# Side-chain swaps at an antibody interface with a HicB family antitoxin

The surface covered by the binder comprised a helical face bearing acidic and hydrophobic side chains, neighbouring strands and several loops. It belonged to a type II toxin-antitoxin system HicB family antitoxin from a Chloroflexota bacterium, and the binder was an antibody Fv. All structures and effects on binding described here were predicted computationally, not measured in a laboratory.

Target sequence: MKRSLDDYLSLRYEFHVIPDPDGLPAYVVLFPDLPGCLTQVERLDEVIPMAEDVRRLWLETAYEQGLEIPLPGSQAAAQLAST

Starting design: VH: EVQLVQSGAEVKKPGESLKISCKGSGYSFTYHYIGWVRQMPGKGLEWMGIIIPRRSRKRYSPSFQGQVTISADKSISTAYLQWSSLKASDTAMYYCARPFGSPTTLQFWGQGTLVTVSS VL: DIQMTQSPSSLSASVGDRVTITCRASQSIDDLLNWYQQKPGKAPKLLIYAASRLLSGVPSRFSGSGSGTDFTLTISSLQPEDFATYYCQQVGFVGSTFGQGTKVEVK

A model of the two together, with the target as the first chain:
């Protein structure tokens, strides 16, 4: 049984907010469980809305492509096992 | 089916203004970014910038900051690229694109709008 | 900006050849690299995202590898429809930049 897009959109994916590693006056918002899912914000008050927007973008477009969508915690669990 | 339809080719003179359009269909326009890419004749691809219509939030490549204006009208699912004063060096093909995954990974492309600026 | 340098700028190949194109970033971009194909008069087509992941419908003869600063696109057995220009693109932390392109021509 395959999950629907709405099922994926309802899952709770963690995201990280880190200073731009290149030293620019910005922050990177990224989803470790969703490969390539990131955006940049210049102010911290943009974090929540832009995280939601990029998560939705990633899930919708991966779903359209029929790609396998990782479940929440898949990357975090793998990272812990490797340490 | 996701489609991006761009406005037609333009022939302009230096100093004129121009606003070209990119109309999206087959998806939720408000929630998706629209990016713009320039390709000068015989040259490679240049990322110009991106807008998310829901927030009217945009980001420009440093090379294009202050050179163009990116905007969108959610009510008609249309993004725009605009010059206040064209230069001959603006002669190029301009593509709009809707991303996949990250905001700048561009999957669905418009057909392109050729802009020719000459005396 | 992060500079993306492709090698070679052009190459000549025959159908059936193995083709390798490289892309180097001026600083680490992890796996935040895409590959595009563009044929004359057409919009670019996204082939690979996240350095190595193929989009649906892209032939399996295309593969990508690398992380950090050095990346490769490989076409394992060139087909007639693969003659085109290929671009890498970084989609990392400073927005985006493309490599200058690699033209794959008929030998």
């Amino acid at each position: 049984m395959k999950r629907s897009l709405d099922d994926y959109l309802s899952l709770r994916y963690e995201f990280h907010v880190i200073p731009d590693p290149d030293g620019l006056p910005a922050y990177v918002v990224l989803f470790p469980d969703l490969p390539g899912c990131l955006t940049q914000v210049e102010r911290l008050d943009e974090v929540i809305p832009m995280a939601e927007d990029v998560r939705r973008l990633w899930l919708e477009t991966a779903y359209e492509q029929g790609l396998e969508i990782p479940l929440p915690g898949s990357q975090a669990a793998a990272q812990l096992a490797s340490t | 089916e996701v489609q991006l339809v761009q406005s037609g080719a333009e022939v302009k003179k230096p100093g004129e203004s121009l606003k070209i359009s990119c109309k999206g269909s087959g998806y939720s326009f408000t929630y998706h970014y629209i990016g713009w890419v320039r390709q000068m004749p015989g040259k490679g691809l240049e990322w110009m910038g991106i807008i998310i219509p829901r927030r009217s939030r945009k980001r420009y490549s440093p090379s294009f900051q202050g050179q163009v204006t990116i905007s969108a009208d959610k009510s008609i699912s249309t993004a725009y690229l605009q010059w206040s004063s064209l230069k001959a060096s603006d002669t190029a093909m301009y593509y709009c694109a809707r991303p996949f995954g990250s905001p700048t990974t561009l999957q669905f492309w418009g057909q392109g709008t050729l802009v020719t600026v000459s005396s | 900006d992060i500079q993306m340098t492709q090698s070679p700028s052009s190459l000549s190949a025959s159908v059936g050849d193995r083709v390798t194109i490289t892309c180097r970033a001026s600083q680490s971009i992890d796996d935040l690299l895409n590959w595009y194909q563009q044929k004359p008069g057409k919009a670019p087509k996204l082939l690979i995202y996240a350095a190595s992941r193929l989009l649906s419908g892209v032939p399996s003869r295309f593969s990508g590898s690398g992380s950090g600063t050095d990346f490769t696109l490989t076409i394992s057995s060139l087909q007639p429809e693969d003659f085109a220009t290929y671009y890498c693109q970084q989609v990392g932390f400073v927005g985006s930049t493309f490599g200058q392109g690699t033209k794959v021509e008929v030998k």

Binder residues are prefixed HC (heavy chain) or LC (light chain), and unprefixed residues belong to the target. Numbering is sequential along each chain and follows no antibody scheme. Each step modified the working design, meaning the best one up to that point.

## The helical face and its flanks

Step 1 combined HC R55Y + HC F100P. HC R55, in CDR-H2, had formed a salt bridge with D53 and lain against P49 and M50, while HC F100, in CDR-H3, had touched T61, Q65 and L67. Modelled with the target, the variant was seemingly a much weaker binder. It could not be placed reliably, perhaps because a charge pair and an aromatic contact were removed together.

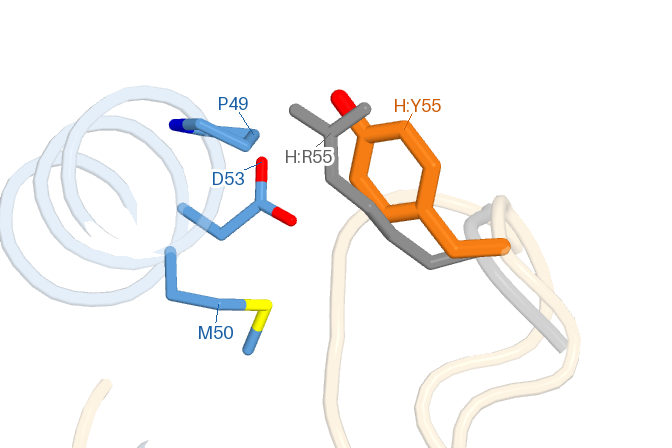
HC R55Y overlaid on the earlier pose near P49, M50 and D53, with the old side chain gray, the new one orange and target residues blue. The close-ups each come from a single predicted structure, whose polar contacts are dashed; the description keeps to bonds found in a majority of the models.

Step 2 introduced HC I52Y + LC R53Y. HC I52 had only grazed M50 and D53, and LC R53, in CDR-L2, had rested on P35. Predicted binding improved, and both swaps were kept. HC Y52 packed against M50 and D53 and hydrogen-bonded to the latter, while LC Y53 stayed on P35. Better coverage of the helix plausibly outweighed losses elsewhere, including the salt bridge from HC R98 to E64.

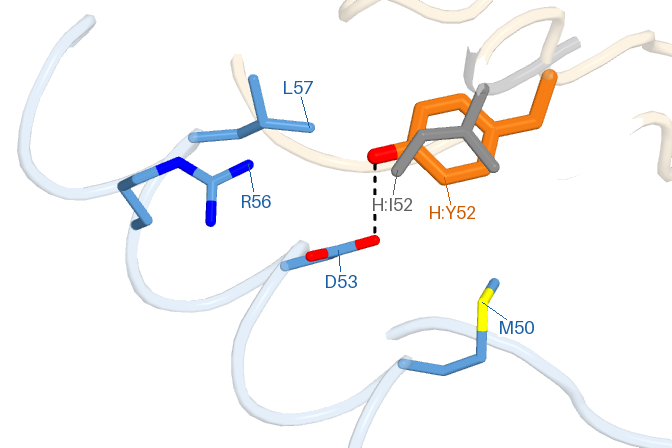
HC I52Y with M50, D53, R56 and L57.

Step 3 tested HC R55K + LC L32E + LC V94H, at residues that had respectively paired with D53, brushed L38 and contacted L24. The computed affinity trailed far behind that of the working design. HC K55 lost the salt bridge, LC E32 pressed against L38, and LC H94 remained on L24. Both the lost pairing and a carboxylate beside a leucine may have been costly.

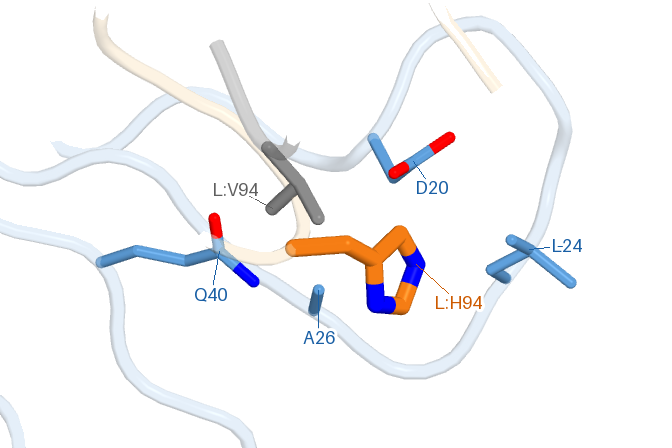
LC V94H with D20, L24, A26 and Q40.

Step 4, HC R55L + LC F93I, replaced the same arginine and a CDR-L3 ring lying on P21 and V28. The modelled variant appeared to bind more weakly. LC I93 kept P21 and gained a backbone hydrogen bond to Q40, but left V28. HC L55 scarcely reached the helix and could not pair with D53, a likely contributor.

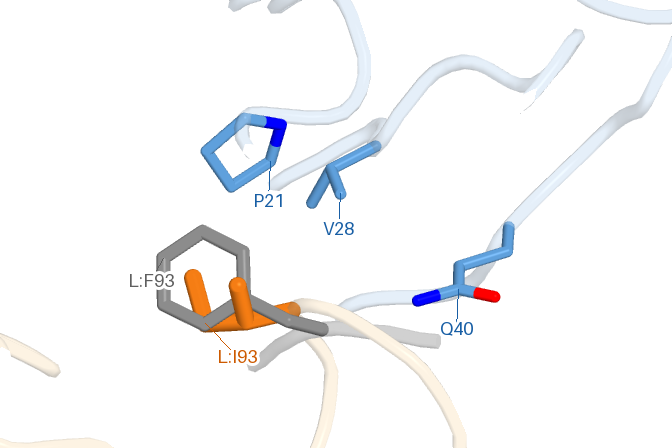
LC F93I with P21, V28 and Q40.

Step 5 made HC R55K + HC S102R + HC F108L. HC R55 had paired with D53, HC S102 had touched L38 and hydrogen-bonded to the G36 backbone, and HC F108 had grazed Q65. Predicted binding suffered severely. No dependable arrangement emerged, so crowding by the much longer HC R102 remained only a possibility.

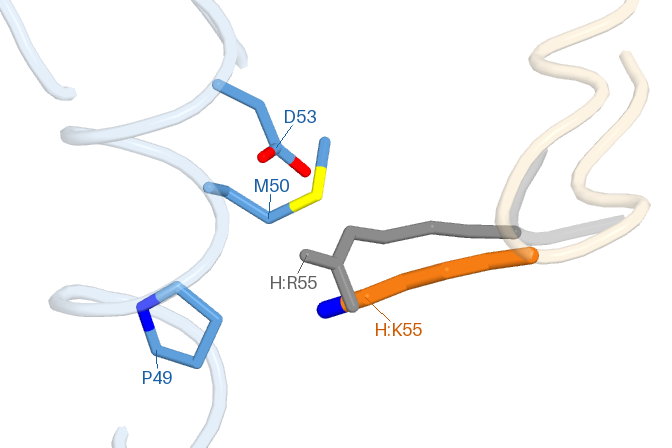
HC R55K with P49, M50 and D53.

## The CDR3 loops and their surroundings

Step 6 applied HC G101L + HC P103E. The glycine had sat loosely by V54, L57, W58 and T61, and the proline against L38 and T39. Expected affinity fell below that of the working design. HC L101 contacted W58, T61 and A62, and HC E103 hydrogen-bonded to T39 and the Q40 backbone. However, LC Y49 lost P35 and L67, suggesting that the added bulk displaced neighbouring contacts.

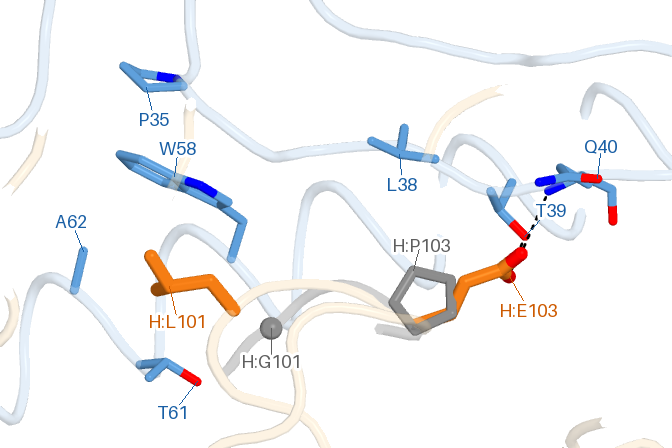
HC G101L + HC P103E with P35, L38, T39, Q40, W58, T61 and A62.

Step 7 brought LC G92M + LC F93H, where the glycine had skimmed V28, L38 and Q40 and the phenylalanine had covered P21 and V28. In the model this variant was seemingly a stronger binder, and it became the working design. LC M92 made a backbone hydrogen bond to Q40, LC H93 retained P21, and LC L32 settled onto L38. Better seating of the light chain along the strand was a plausible cause.

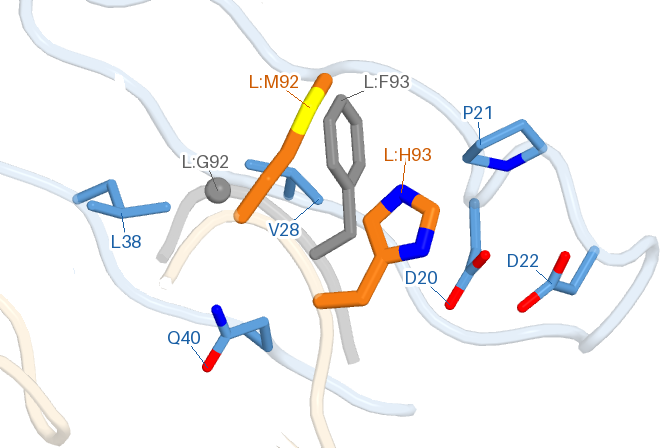
LC G92M + LC F93H with D20, P21, D22, V28, L38 and Q40.

Step 8 paired HC Y52L + HC G101L, removing the tyrosine bonded to D53 and the glycine near G36, L38, V54 and W58. Computed binding deteriorated sharply. HC L101 reached W58, T61 and A62, but HC L52 gave up M50 and the hydrogen bond, and HC F100 lost A62. The new contacts apparently could not repay these losses.

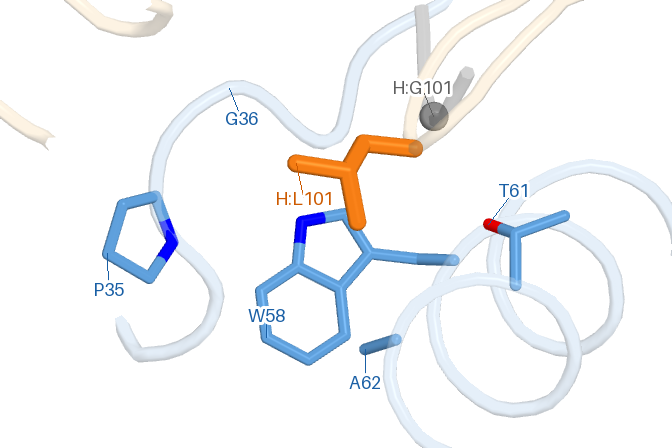
HC G101L with P35, G36, W58, T61 and A62.

Step 9 examined HC F100L + HC Q107P. The phenylalanine had spanned W58, T61, A62 and L67, and the glutamine had hydrogen-bonded to Q65. Predicted affinity trailed that of the working design. HC L100 held only T61, and HC P107 made no persistent contact. Leucine probably covered too little of this patch, although the lost bond may also have mattered.

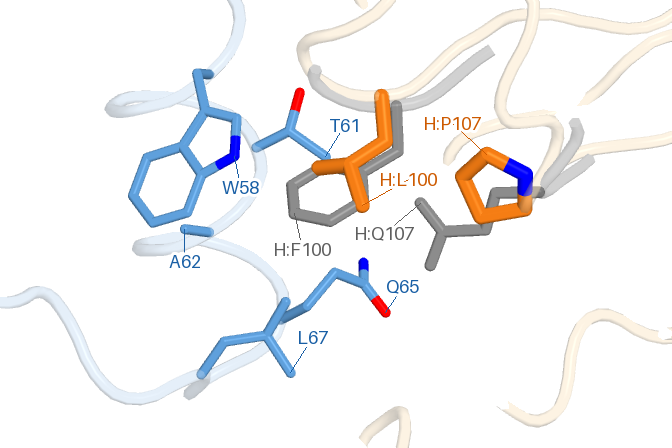
HC F100L + HC Q107P with W58, T61, A62, Q65 and L67.

## The acidic residues and the G36 loop

Step 10, HC Y52W + LC Q27E, altered the hydrogen-bond partners of D53 and D22, respectively. The variant seemed a weaker binder when modelled. HC W52 still lay against M50 and D53 but without the bond, and LC E27, in CDR-L1, placed a negative charge near D22, which presumably repelled it.

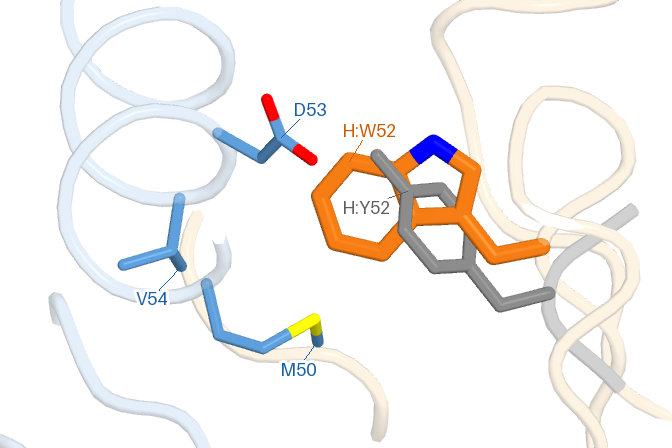
HC Y52W with M50, D53 and V54.

Step 11 tested HC G101P + HC S102A. The glycine had made only glancing contacts, while the serine had touched L38 and bonded backbone to backbone with G36. Predicted binding suffered. HC P101 met G36 and W58, and HC A102 preserved both serine interactions. The contacts did not explain the decline, though proline may have constrained the loop unfavourably.

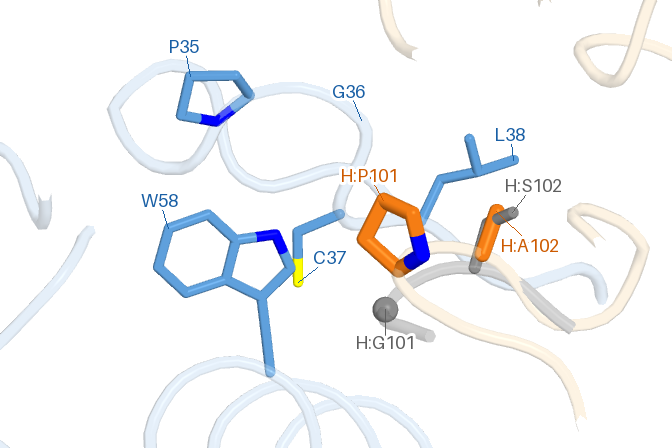
HC G101P + HC S102A with P35, G36, C37, L38 and W58.

Step 12 combined HC Y33W + HC S102A, changing the same serine and a CDR-H1 tyrosine that had hydrogen-bonded to T39. Computed affinity roughly equalled that of the working design, which was left unchanged. HC W33 exchanged that bond for packing against M50, D53, V54 and L57, possibly an even trade. HC A102 again kept its contacts, pointing to proline as the likelier liability in step 11.

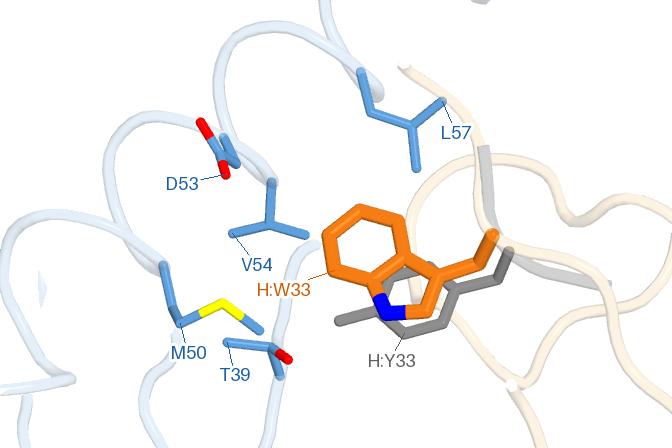
HC Y33W with T39, M50, D53, V54 and L57.

Step 13 rewrote CDR-H2 with HC Y52S + HC R54Y + HC R57S. The tyrosine had hydrogen-bonded to D53, and the arginines had formed salt bridges with D53 and E46, respectively. The modelled variant appeared a far weaker binder. Its placement was uncertain, but losing these partners for the helix's acidic residues was a likely cause.

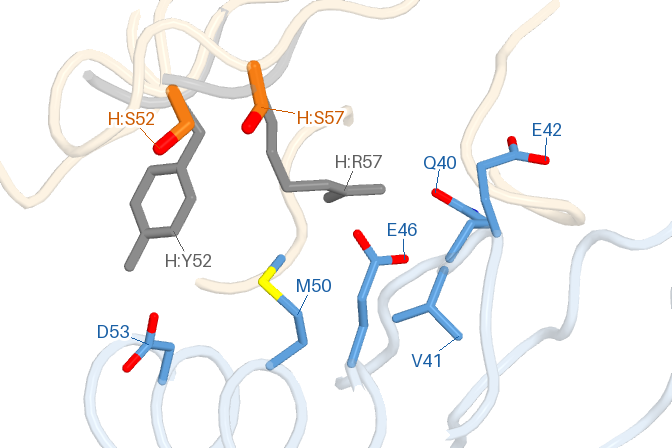
HC Y52S + HC R57S overlaid on the earlier pose, with Q40, V41, E42, E46, M50 and D53.

## Around W58, P35 and L67

Step 14 made HC G101F + LC Y53R + LC H93F. The glycine had lightly touched G36 and W58, and the light-chain residues had rested on P35 and P21, respectively. Predicted binding suffered greatly. HC F101 contacted G36, W58 and T61, and LC F93 regained V28, but LC R53 disengaged and LC Y49 lost P35 and L67. As in step 6, bulk at HC 101 may have displaced the light chain, though the two reversions confounded this reading.

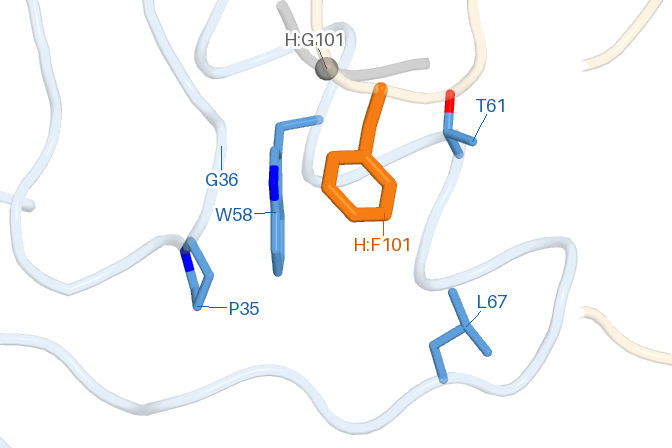
HC G101F with P35, G36, W58, T61 and L67.

Step 15 applied HC F100V + LC S56L to the ring covering W58, T61, A62 and L67 and to a serine skirting Q65 and L67. Expected affinity fell far short of the working design's. HC V100 retained only T61, whereas LC L56 remained peripheral, making lost aromatic coverage the more probable cause.

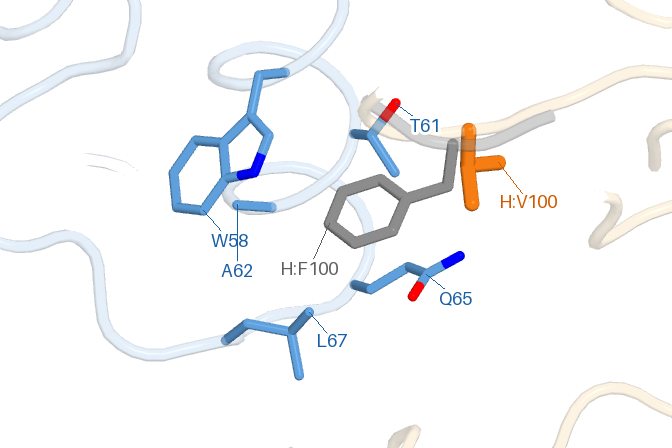
HC F100V with W58, T61, A62, Q65 and L67.

Step 16 introduced HC S102T + LC Y53R + LC S56T. HC S102 had engaged G36 and L38, LC Y53 had lain on P35, and LC S56 had grazed Q65 and L67. The variant was seemingly a weaker binder in the model. LC R53 gained a salt bridge with E68 and LC T56 a hydrogen bond to the Q65 backbone, but LC Y49 lost P35. HC T102 contacted C37 and V54 instead of G36 and L38, suggesting that its branched side chain fitted poorly.

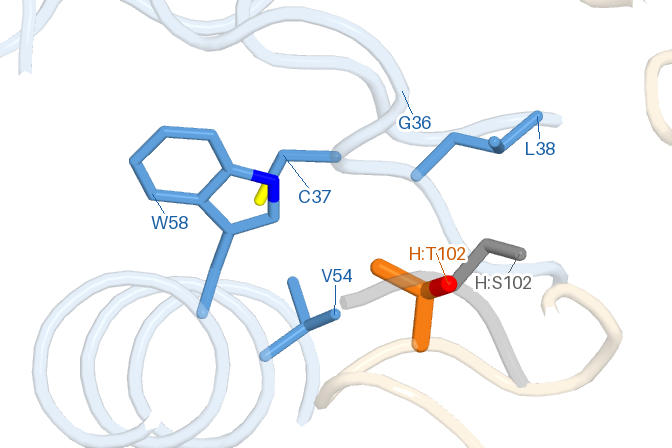
HC S102T with G36, C37, L38, V54 and W58.

## The M50 and L38 surfaces

Step 17, HC Y52F + LC Y53W, exchanged one tyrosine lying against M50 and D53 and another against P35. Computed binding declined. HC F52 kept its packing but lacked the hydroxyl needed to bond with D53, while LC W53 touched both P35 and E68. The missing hydrogen bond was a likely explanation, consistent with steps 8 and 10.

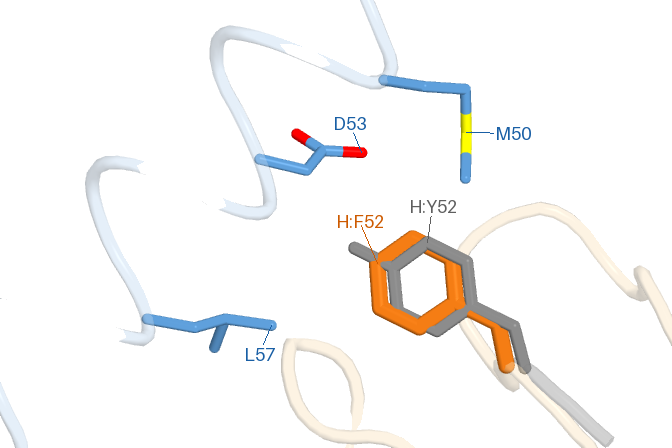
HC Y52F with M50, D53 and L57.

Step 18 combined HC Y31D + LC Q27N + LC L32F. These CDR1 residues had respectively grazed L57, hydrogen-bonded to D22, and contacted L30 and L38. Predicted affinity exceeded that of the working design, and all three swaps were kept. HC D31 barely reached R56 and L57, LC N27 preserved the D22 bond, and LC F32 covered G36 as well as both leucines. LC M92 also gained L38. Fuller hydrophobic packing plausibly helped, although no swap was tested alone.

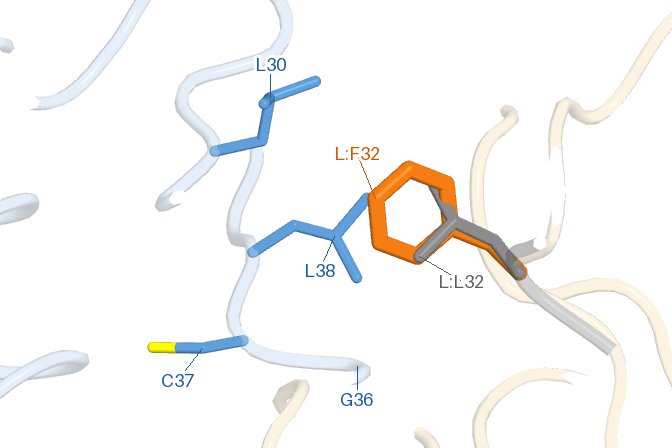
LC L32F with L30, G36, C37 and L38.

## The whole interface

The best design came from step 18 and carried HC Y31D + HC I52Y + LC Q27N + LC L32F + LC R53Y + LC G92M + LC F93H. It was predicted to bind far better than the starting design, and its interface was modelled with confidence.

Final design: VH: EVQLVQSGAEVKKPGESLKISCKGSGYSFTDHYIGWVRQMPGKGLEWMGIIYPRRSRKRYSPSFQGQVTISADKSISTAYLQWSSLKASDTAMYYCARPFGSPTTLQFWGQGTLVTVSS VL: DIQMTQSPSSLSASVGDRVTITCRASNSIDDFLNWYQQKPGKAPKLLIYAASYLLSGVPSRFSGSGSGTDFTLTISSLQPEDFATYYCQQVMHVGSTFGQGTKVEVK

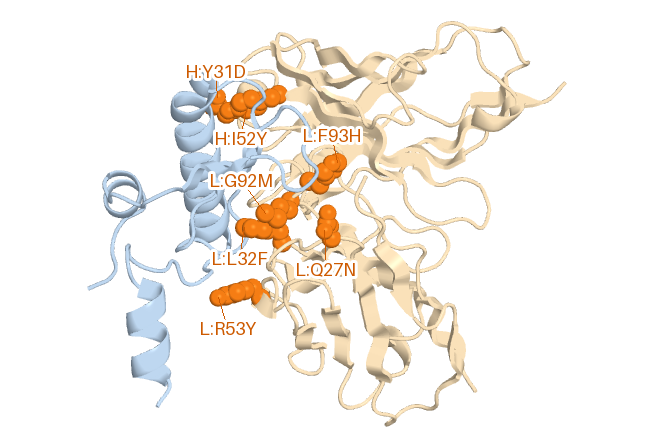
The final complex, with the target pale blue, the binder pale orange and side chains differing from the start as orange spheres.

Because swaps always came in groups, preferences at single positions remained inferences. Along the acidic surface, the predictions favoured arginines: HC R54 and HC R55 for D53, HC R57 for E46, and the unvaried HC R59 for E42. Beside them, HC Y52 supplied both a ring for M50 and a hydroxyl for D53. Hydrophobic patches were best served by aromatics, with HC F100 across W58, T61, A62 and L67, LC F32 on L30 and L38, and LC Y49 and LC Y53 on P35. The predictions also favoured glycine at HC 101, serine or alanine at HC 102 for the backbone bond to G36, CDR-L3 backbone bonds to Q40, and polar partners for D22 such as LC N27 and LC H93. They disfavoured replacing HC R55 or HC Y52, shrinking HC F100, enlarging HC G101 or HC S102, and placing glutamate at LC 27 or LC 32.